# Nanobody mutations against a Bacillales HPr family phosphocarrier protein

Target, an HPr family phosphocarrier protein from Bacillales: MNKTYTIPFSEGLHARPASQFVQLVQDFDGHVQIDKEGKRINGKSVIHIMTLGAKKGDQLTIALTGEETAEAELFARLDDFFSA

Starting nanobody binder, numbered sequentially along the chain: QVQLVESGGGLVQPGGSLRLSCVDSRSISSNYIKNWYRQAPGKERELVAALATDDLTGYADSVKGRFTISRDNAKNTVYLQMRDLKPEDTAVYYCNLFNMRTLRPGPWGQGTQVTVSS

The predicted pose of the binder on its target:
Amino acid sequence: MNKTYTIPFSEGLHARPASQFVQLVQDFDGHVQIDKEGKRINGKSVIHIMTLGAKKGDQLTIALTGEETAEAELFARLDDFFSA
Amino acid sequence: QVQLVESGGGLVQPGGSLRLSCVDSRSISSNYIKNWYRQAPGKERELVAALATDDLTGYADSVKGRFTISRDNAKNTVYLQMRDLKPEDTAVYYCNLFNMRTLRPGPWGQGTQVTVSS
Repeated sequence: MNKTYTIPFSEGLHARPASQFVQLVQDFDGHVQIDKEGKRINGKSVIHIMTLGAKKGDQLTIALTGEETAEAELFARLDDFFSA
Repeated sequence: QVQLVESGGGLVQPGGSLRLSCVDSRSISSNYIKNWYRQAPGKERELVAALATDDLTGYADSVKGRFTISRDNAKNTVYLQMRDLKPEDTAVYYCNLFNMRTLRPGPWGQGTQVTVSS
């Protein structure tokens, strides 16, 4: 299941928002992939998220691969996270 | 009192090398992401390199393959080895330690100037 988000943070996806994102997803029983402009990285890795160079207004596509109900629940939390 | 001191900058010709150092009076532990940023005149500060708490490294695309981040915990020092320097690498370079437990960055130092010019 995939969803696309626009980054709302004035600081972009640097260490603080990247760490907060990983805290939301780290216990998800499945794969978390982030895609930015064709660059695909592990969504459970703070360092790899930081290297995306993502800024406010950039779009990210998040792909979850796991149990369907767990995916839906995590996307609901991600909707909140990116609604800042 | 927290003191973070960057050093090792200077004037260098294109293709040259420099090694930057960042010394922090606090013990550099596994709780910190170690970062190097740079800020060129008229531009925003940008991430250059990061070293995770588990020693995984990440680099900005513009410096990948040319720069290497490392650490020496016995000396409370983080390094940035820069090779094949280009005029576009001209900037003030800053190190910053991000505390993974508190989710707070440390203070910014004065930085060290790197100038790449013929």

All structures and binding effects described here are computed predictions, not measurements.

## Met100Trp

Tryptophan in place of Met100, in the binder's CDR3 loop, is predicted to impair binding relative to the starting design, our first reference. Methionine rests against target Ser19, whereas the candidate cannot be placed reliably on the target. A broad, rigid ring may not fit where a flexible chain does.

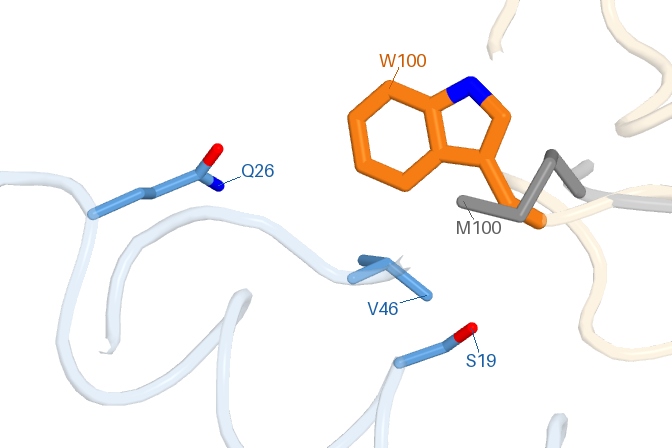
Met100Trp near target Ser19, Gln26 and Val46, with the old side chain gray, the new one orange and target residues blue. Here and below, any dashes link polar atoms that lie close in one sampled model; a bond that most other predictions lack is treated as absent in the text.

## Leu51Val, Leu56Met and Phe98Arg

This candidate has valine in place of Leu51 and methionine in place of Leu56 in CDR2, plus arginine in place of Phe98 in CDR3. Together they are predicted to impair binding, and its position on the target is uncertain. Both leucines only graze the target, while Phe98 lies against target Ala15 and Arg16. Repulsion between arginines is one possible cause.

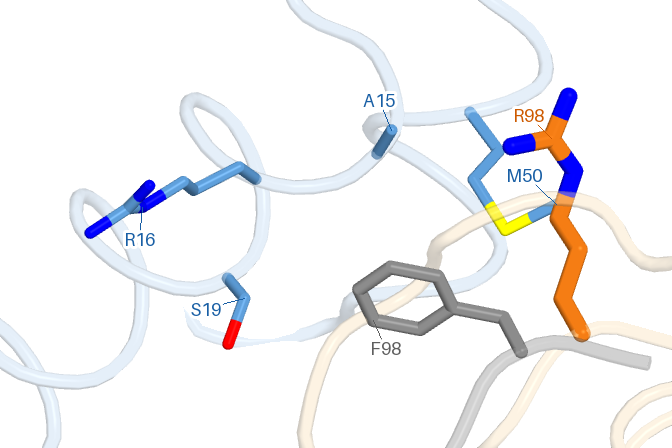
Phe98Arg with target Ala15, Arg16, Ser19 and Met50.

## Asn35Gln, Leu51Ile and Gly58Tyr

Predicted binding is impaired by glutamine in place of Asn35 in CDR1, combined with isoleucine in place of Leu51 and tyrosine in place of Gly58 in CDR2. The original residues lightly touch the target helix bearing Ile47, Met50 and Thr51. Added bulk might crowd it, but no dependable binding geometry emerges to show this.

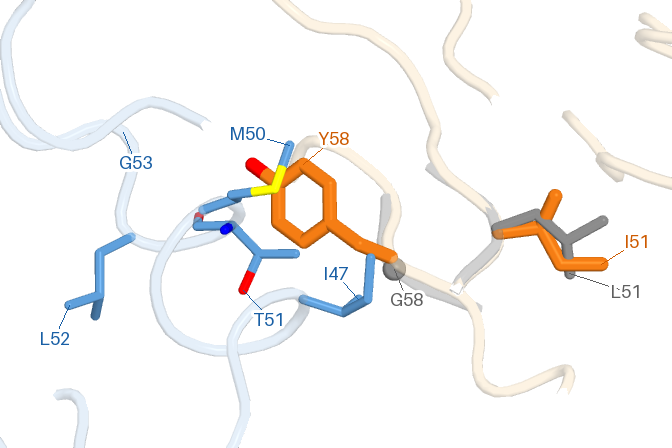
Gly58Tyr and Leu51Ile overlaid on the reference pose near target Ile47, Met50 and Thr51.

## Ala50Lys, Ala52Phe and Tyr59Arg

Three CDR2 mutations, lysine in place of Ala50, phenylalanine in place of Ala52 and arginine in place of Tyr59, are predicted to impair binding. Both alanines sit against target Ile47, and Tyr59 brushes target Thr51. The candidate's placement is unresolved, perhaps because larger side chains fill the space Ile47 needs.

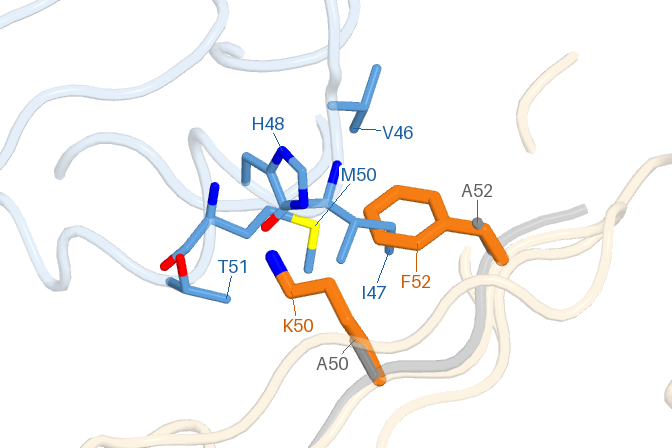
Ala52Phe and Ala50Lys overlaid on the reference pose around target Val46, Ile47 and Met50.

## Ile33Thr

With threonine in place of Ile33 in CDR1, the prediction is impaired binding. Isoleucine makes a hydrophobic contact with target Ile47, and the candidate has no trustworthy pose. Threonine keeps the branching but is shorter and polar, so this site seems to need a substantial nonpolar side chain.

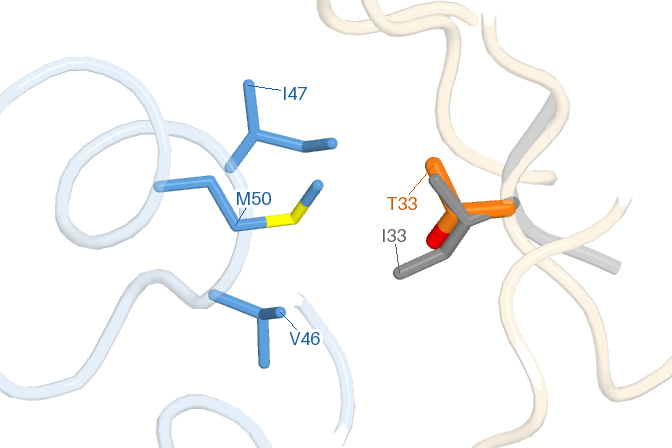
Ile33Thr overlaid on the reference pose beside target Val46, Ile47 and Met50.

## Leu56Thr

Threonine in place of Leu56 is predicted to impair binding. Leucine skims target Ser45, Ile47 and His48, and the candidate's orientation is uncertain. Such light contacts explain little, though threonine may lack the necessary reach.

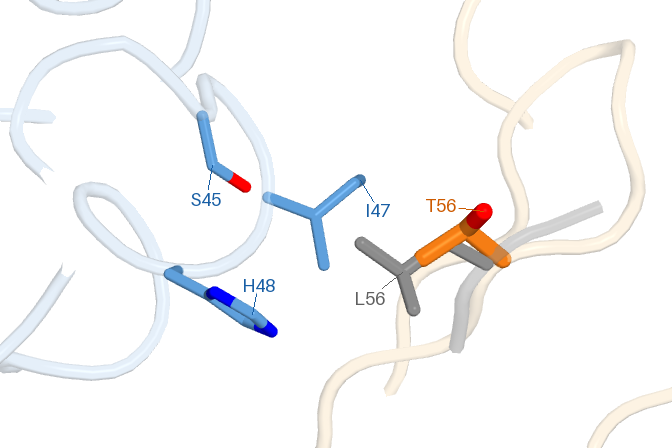
Leu56Thr overlaid on the reference pose near target Ser45, Ile47 and His48.

## Pro105Leu

Leucine in place of Pro105 in CDR3 is predicted to improve binding greatly, and this candidate becomes the reference. Proline has no consistent target contact, whereas leucine reaches target Ala15. Binder framework residues Tyr37 and Leu47 now meet target His14, with Tyr37 also forming a hydrogen bond, although binder Phe98 loses its packing against target Arg16. Extra hydrophobic contact and release from proline's backbone constraint may together let the nanobody settle more closely.

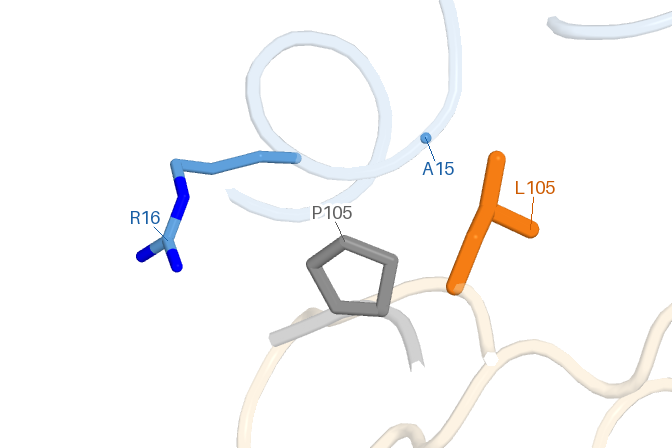
Pro105Leu beside target Ala15 and Arg16.

## Ile33Gly, Leu56Phe and Thr102Ile

Glycine in place of Ile33, phenylalanine in place of Leu56 and isoleucine in place of CDR3's Thr102 are predicted to impair binding severely. In the reference, Ile33 covers target Val46 and Ile47, Leu56 meets target Ile47 and His48, and Thr102 grazes target Arg16. No reliable complex emerges. Removing the Ile33 side chain is a plausible cause, given the earlier threonine result, but is not isolated here.

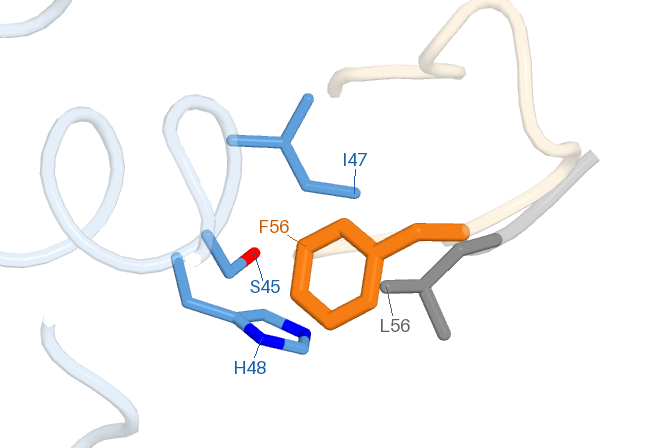
Leu56Phe overlaid on the reference pose near target Ser45, Ile47 and His48.

## Ala52Trp

Predicted binding is strongly impaired by tryptophan in place of Ala52. Alanine's methyl group fits against target Ile47, while the candidate finds no settled position. This single mutation suggests there is too little room for a large ring.

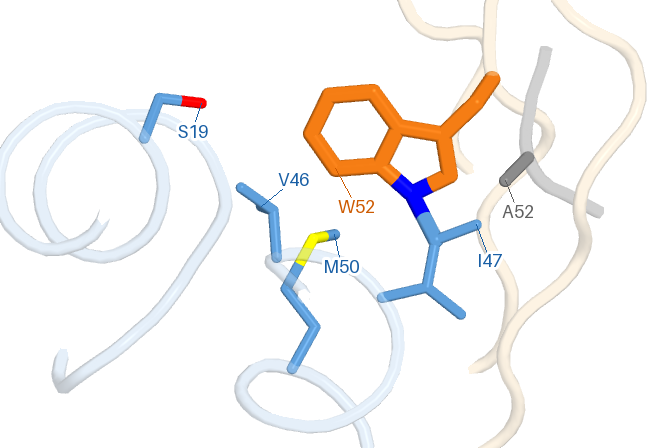
Ala52Trp with target Ser19, Val46, Ile47 and Met50.

## Leu103Trp

Tryptophan in place of Leu103 in CDR3 is predicted to impair binding. Leucine lies on target Arg16 and Ser19, whereas tryptophan shifts along that helix to Ser19, Gln20 and Gln23. Binder Phe98 gains target Met50 but loses Ser19, and binder Leu56 loses target Ile47. In this setting, the ring's wider reach apparently fails to repay the disturbance.

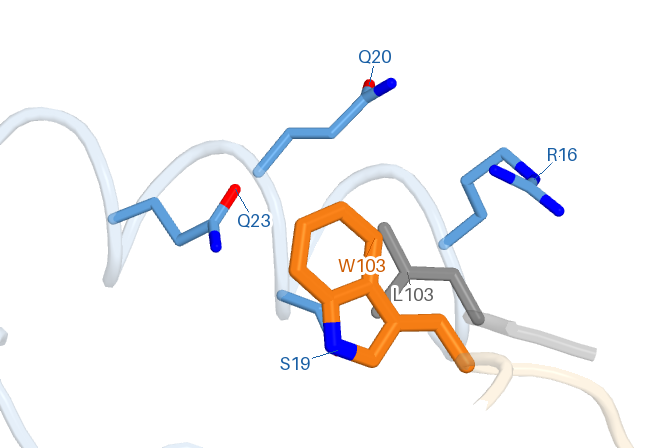
Leu103Trp along target Arg16, Ser19, Gln20 and Gln23.

## Leu103Val

Valine in place of Leu103 is predicted to impair binding as well. The shorter side chain keeps target Arg16 but no longer reaches Ser19, and the salt bridge from binder Glu44 to target Lys55 disappears. Valine is probably too small to cover this helix face.

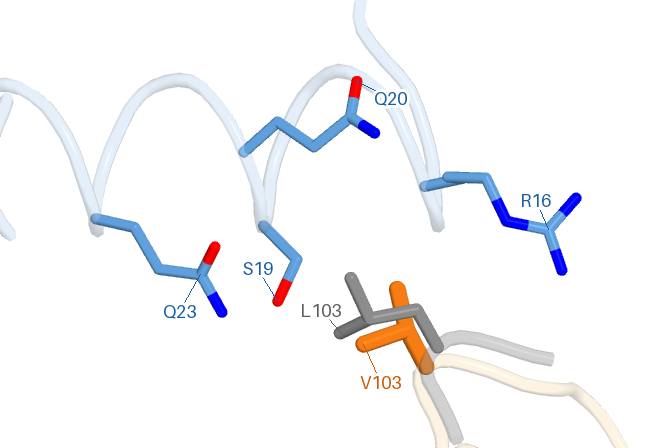
Leu103Val along target Arg16, Ser19, Gln20 and Gln23.

## Ala52Val, Thr57Gly and Phe98Tyr

The next candidate, with valine in place of Ala52, glycine in place of CDR2's Thr57 and tyrosine in place of Phe98, is predicted to impair binding greatly. In the reference, Ala52 meets target Ile47, the Thr57 backbone hydrogen-bonds to target His48, and Phe98 touches target Ala15 and Ser19. The candidate cannot be positioned with confidence. Valine might crowd Ile47 and glycine might loosen the loop, but their effects cannot be separated from tyrosine's.

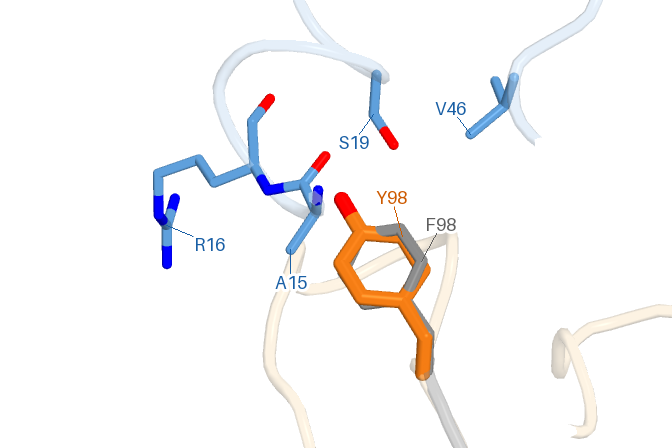
Phe98Tyr overlaid on the reference pose near target Ala15, Arg16, Ser19 and Val46.

## Thr53Asp, Asp55Gly and Leu56Glu

In CDR2, aspartate in place of Thr53, glycine in place of Asp55 and glutamate in place of Leu56 are predicted to improve binding. All three carry forward into the new reference. Binder positions 53 and 55 make no lasting target contact before or after. Glu56 keeps leucine's contact with target Ile47, gives up His48 and hydrogen-bonds to Ser45, while binder Thr57 loses its backbone bond to His48. A carboxylate suits a serine hydroxyl, though the other two mutations could contribute through loop shape.

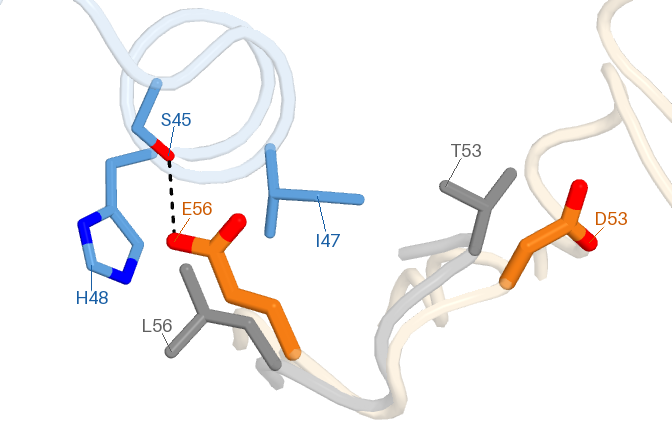
Leu56Glu and Thr53Asp with target Ser45, Ile47 and His48.

## Phe98Trp, Thr102Val and Leu103Tyr

Tryptophan in place of Phe98, valine in place of Thr102 and tyrosine in place of Leu103 are predicted to impair binding sharply. Trp98 keeps target Ala15 and Ser19 and adds Val46 and Met50. Tyr103 keeps target Arg16 and Ser19 and adds packing and a hydrogen bond with Gln23, but lacks leucine's backbone hydrogen bond to Arg16. Val102 drops threonine's faint touch on Arg16, and binder Ile33 loses target Val46. The contacts do not readily explain so large a decline: touching more of the target need not mean fitting it better.

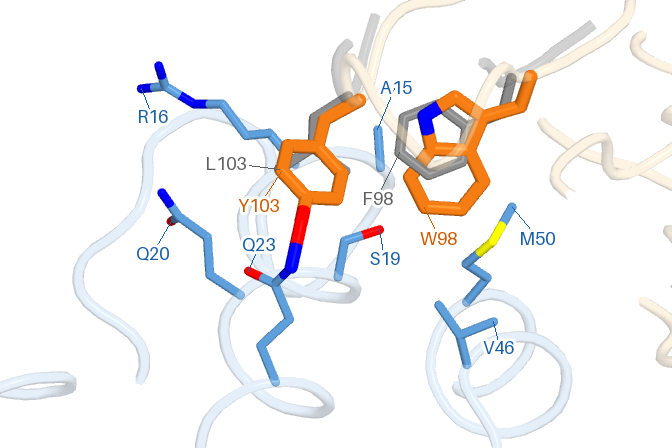
Phe98Trp and Leu103Tyr with target Ala15, Arg16, Ser19, Gln23, Val46 and Met50.

## Ile33Phe, Ala52Asn and Glu56Lys

Predicted binding is heavily impaired by phenylalanine in place of Ile33, asparagine in place of Ala52 and lysine in place of Glu56. All three original residues contact target Ile47, and the candidate yields no credible arrangement. Crowding, polarity beside a hydrophobic residue and removal of the carboxylate that bonds to target Ser45 could each contribute.

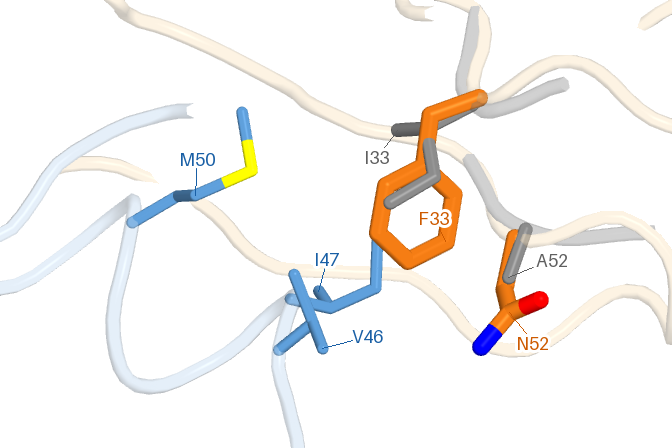
Ile33Phe and Ala52Asn overlaid on the reference pose around target Val46, Ile47 and Met50.

## Glu56Gln and Gly58Lys

Glutamine in place of Glu56, paired with lysine in place of Gly58, is predicted to impair binding greatly, leaving the candidate's placement uncertain. Glu56 bonds to target Ser45, and Gly58 skims target Ile47 and Thr51. A neutral amide may accept that hydrogen bond less well, or lysine may not fit where glycine does.

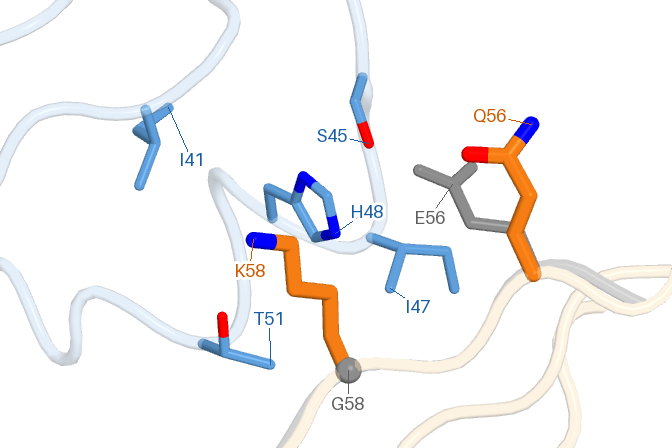
Glu56Gln and Gly58Lys overlaid on the reference pose near target Ser45, Ile47, His48 and Thr51.

## Phe98Tyr and Leu103Trp

Combining tyrosine in place of Phe98 with tryptophan in place of Leu103 is predicted to improve binding, making this candidate the reference. Tyr98 keeps phenylalanine's packing against target Ala15, adds Met50, and hydrogen-bonds to Ser19 and the Ala15 backbone. Trp103 spans target Arg16, Ser19, Gln20 and Gln23, though without leucine's backbone bond. Binder Glu56 loses target Ile47, and binder Arg104 no longer sits near the like-charged target Arg16.

Both mutations appeared in earlier unfavorable candidates. Tyrosine's hydroxyl may secure the Ser19 contact that Phe98 lost when Trp103 came alone, but CDR2 has also changed since then, so cooperation remains an inference.

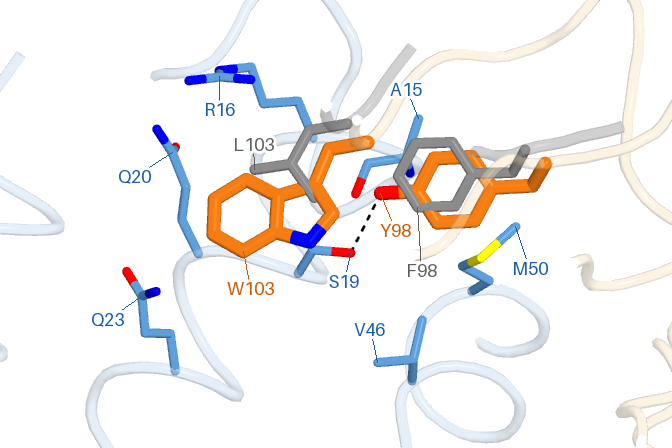
Phe98Tyr and Leu103Trp with target Ala15, Arg16, Ser19, Gln20, Gln23 and Met50.

## Glu56Lys

On its own, lysine in place of Glu56 is predicted to impair binding. The hydrogen bond to target Ser45 disappears, and lysine only brushes target Ile47. A like-charge pairing between binder Lys64 and target Lys39 also vanishes, evidently without compensating. Lysine cannot accept a hydrogen bond, which supports a role for the carboxylate here.

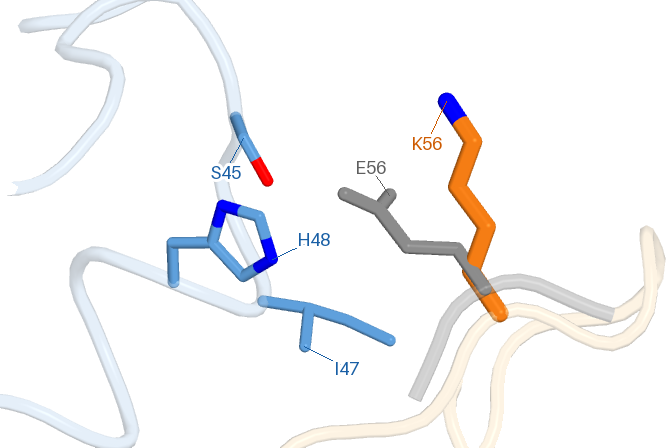
Glu56Lys near target Ser45, Ile47 and His48.

## What the predictions favor against this target

The best design carries Asp53, Gly55, Glu56, Tyr98, Trp103 and Leu105. It has a confidently modelled interface and is predicted to bind far better than the start.

Final sequence: QVQLVESGGGLVQPGGSLRLSCVDSRSISSNYIKNWYRQAPGKERELVAALADDGETGYADSVKGRFTISRDNAKNTVYLQMRDLKPEDTAVYYCNLYNMRTWRLGPWGQGTQVTVSS

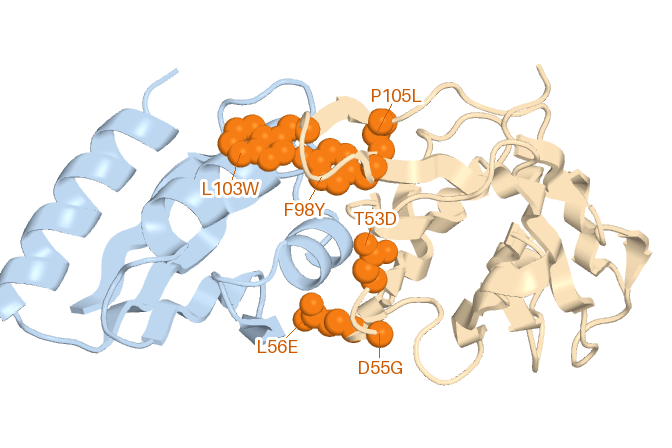
The final complex, with the target pale blue, the binder pale orange and side chains that differ from the start as orange spheres.

Around target Val46 and Ile47, the predictions favor a close nonpolar fit: isoleucine at binder position 33, small alanines at 50 and 52, and flexible Met100 against Val46. At the edge of this patch, they favor a hydrogen-bond acceptor, Glu56, facing target Ser45.

Along the target stretch from His14 to Gln23, they favor hydrophobic cover with well-placed hydroxyls. Binder Leu105, the clearest single gain, meets Ala15. Tyr98 bonds to Ala15 and Ser19, and Trp103 lies along the helix, though it is favored only in the design that also has Tyr98 and the revised CDR2.

The binder framework completes the modelled interface through positions that were never varied. Tyr37 and Leu47 meet target His14, Leu47 also covers target Met50 and Thr51, and the acidic Glu44 and Asp61 pair with target Lys55 and Lys39, respectively.

The predictions disfavor tryptophan at binder positions 52 and 100, threonine at 33 and 56, lysine at 56, valine at 103 and the original proline at 105. Larger residues at 50 and 58 also warrant caution, although they appear only alongside other mutations.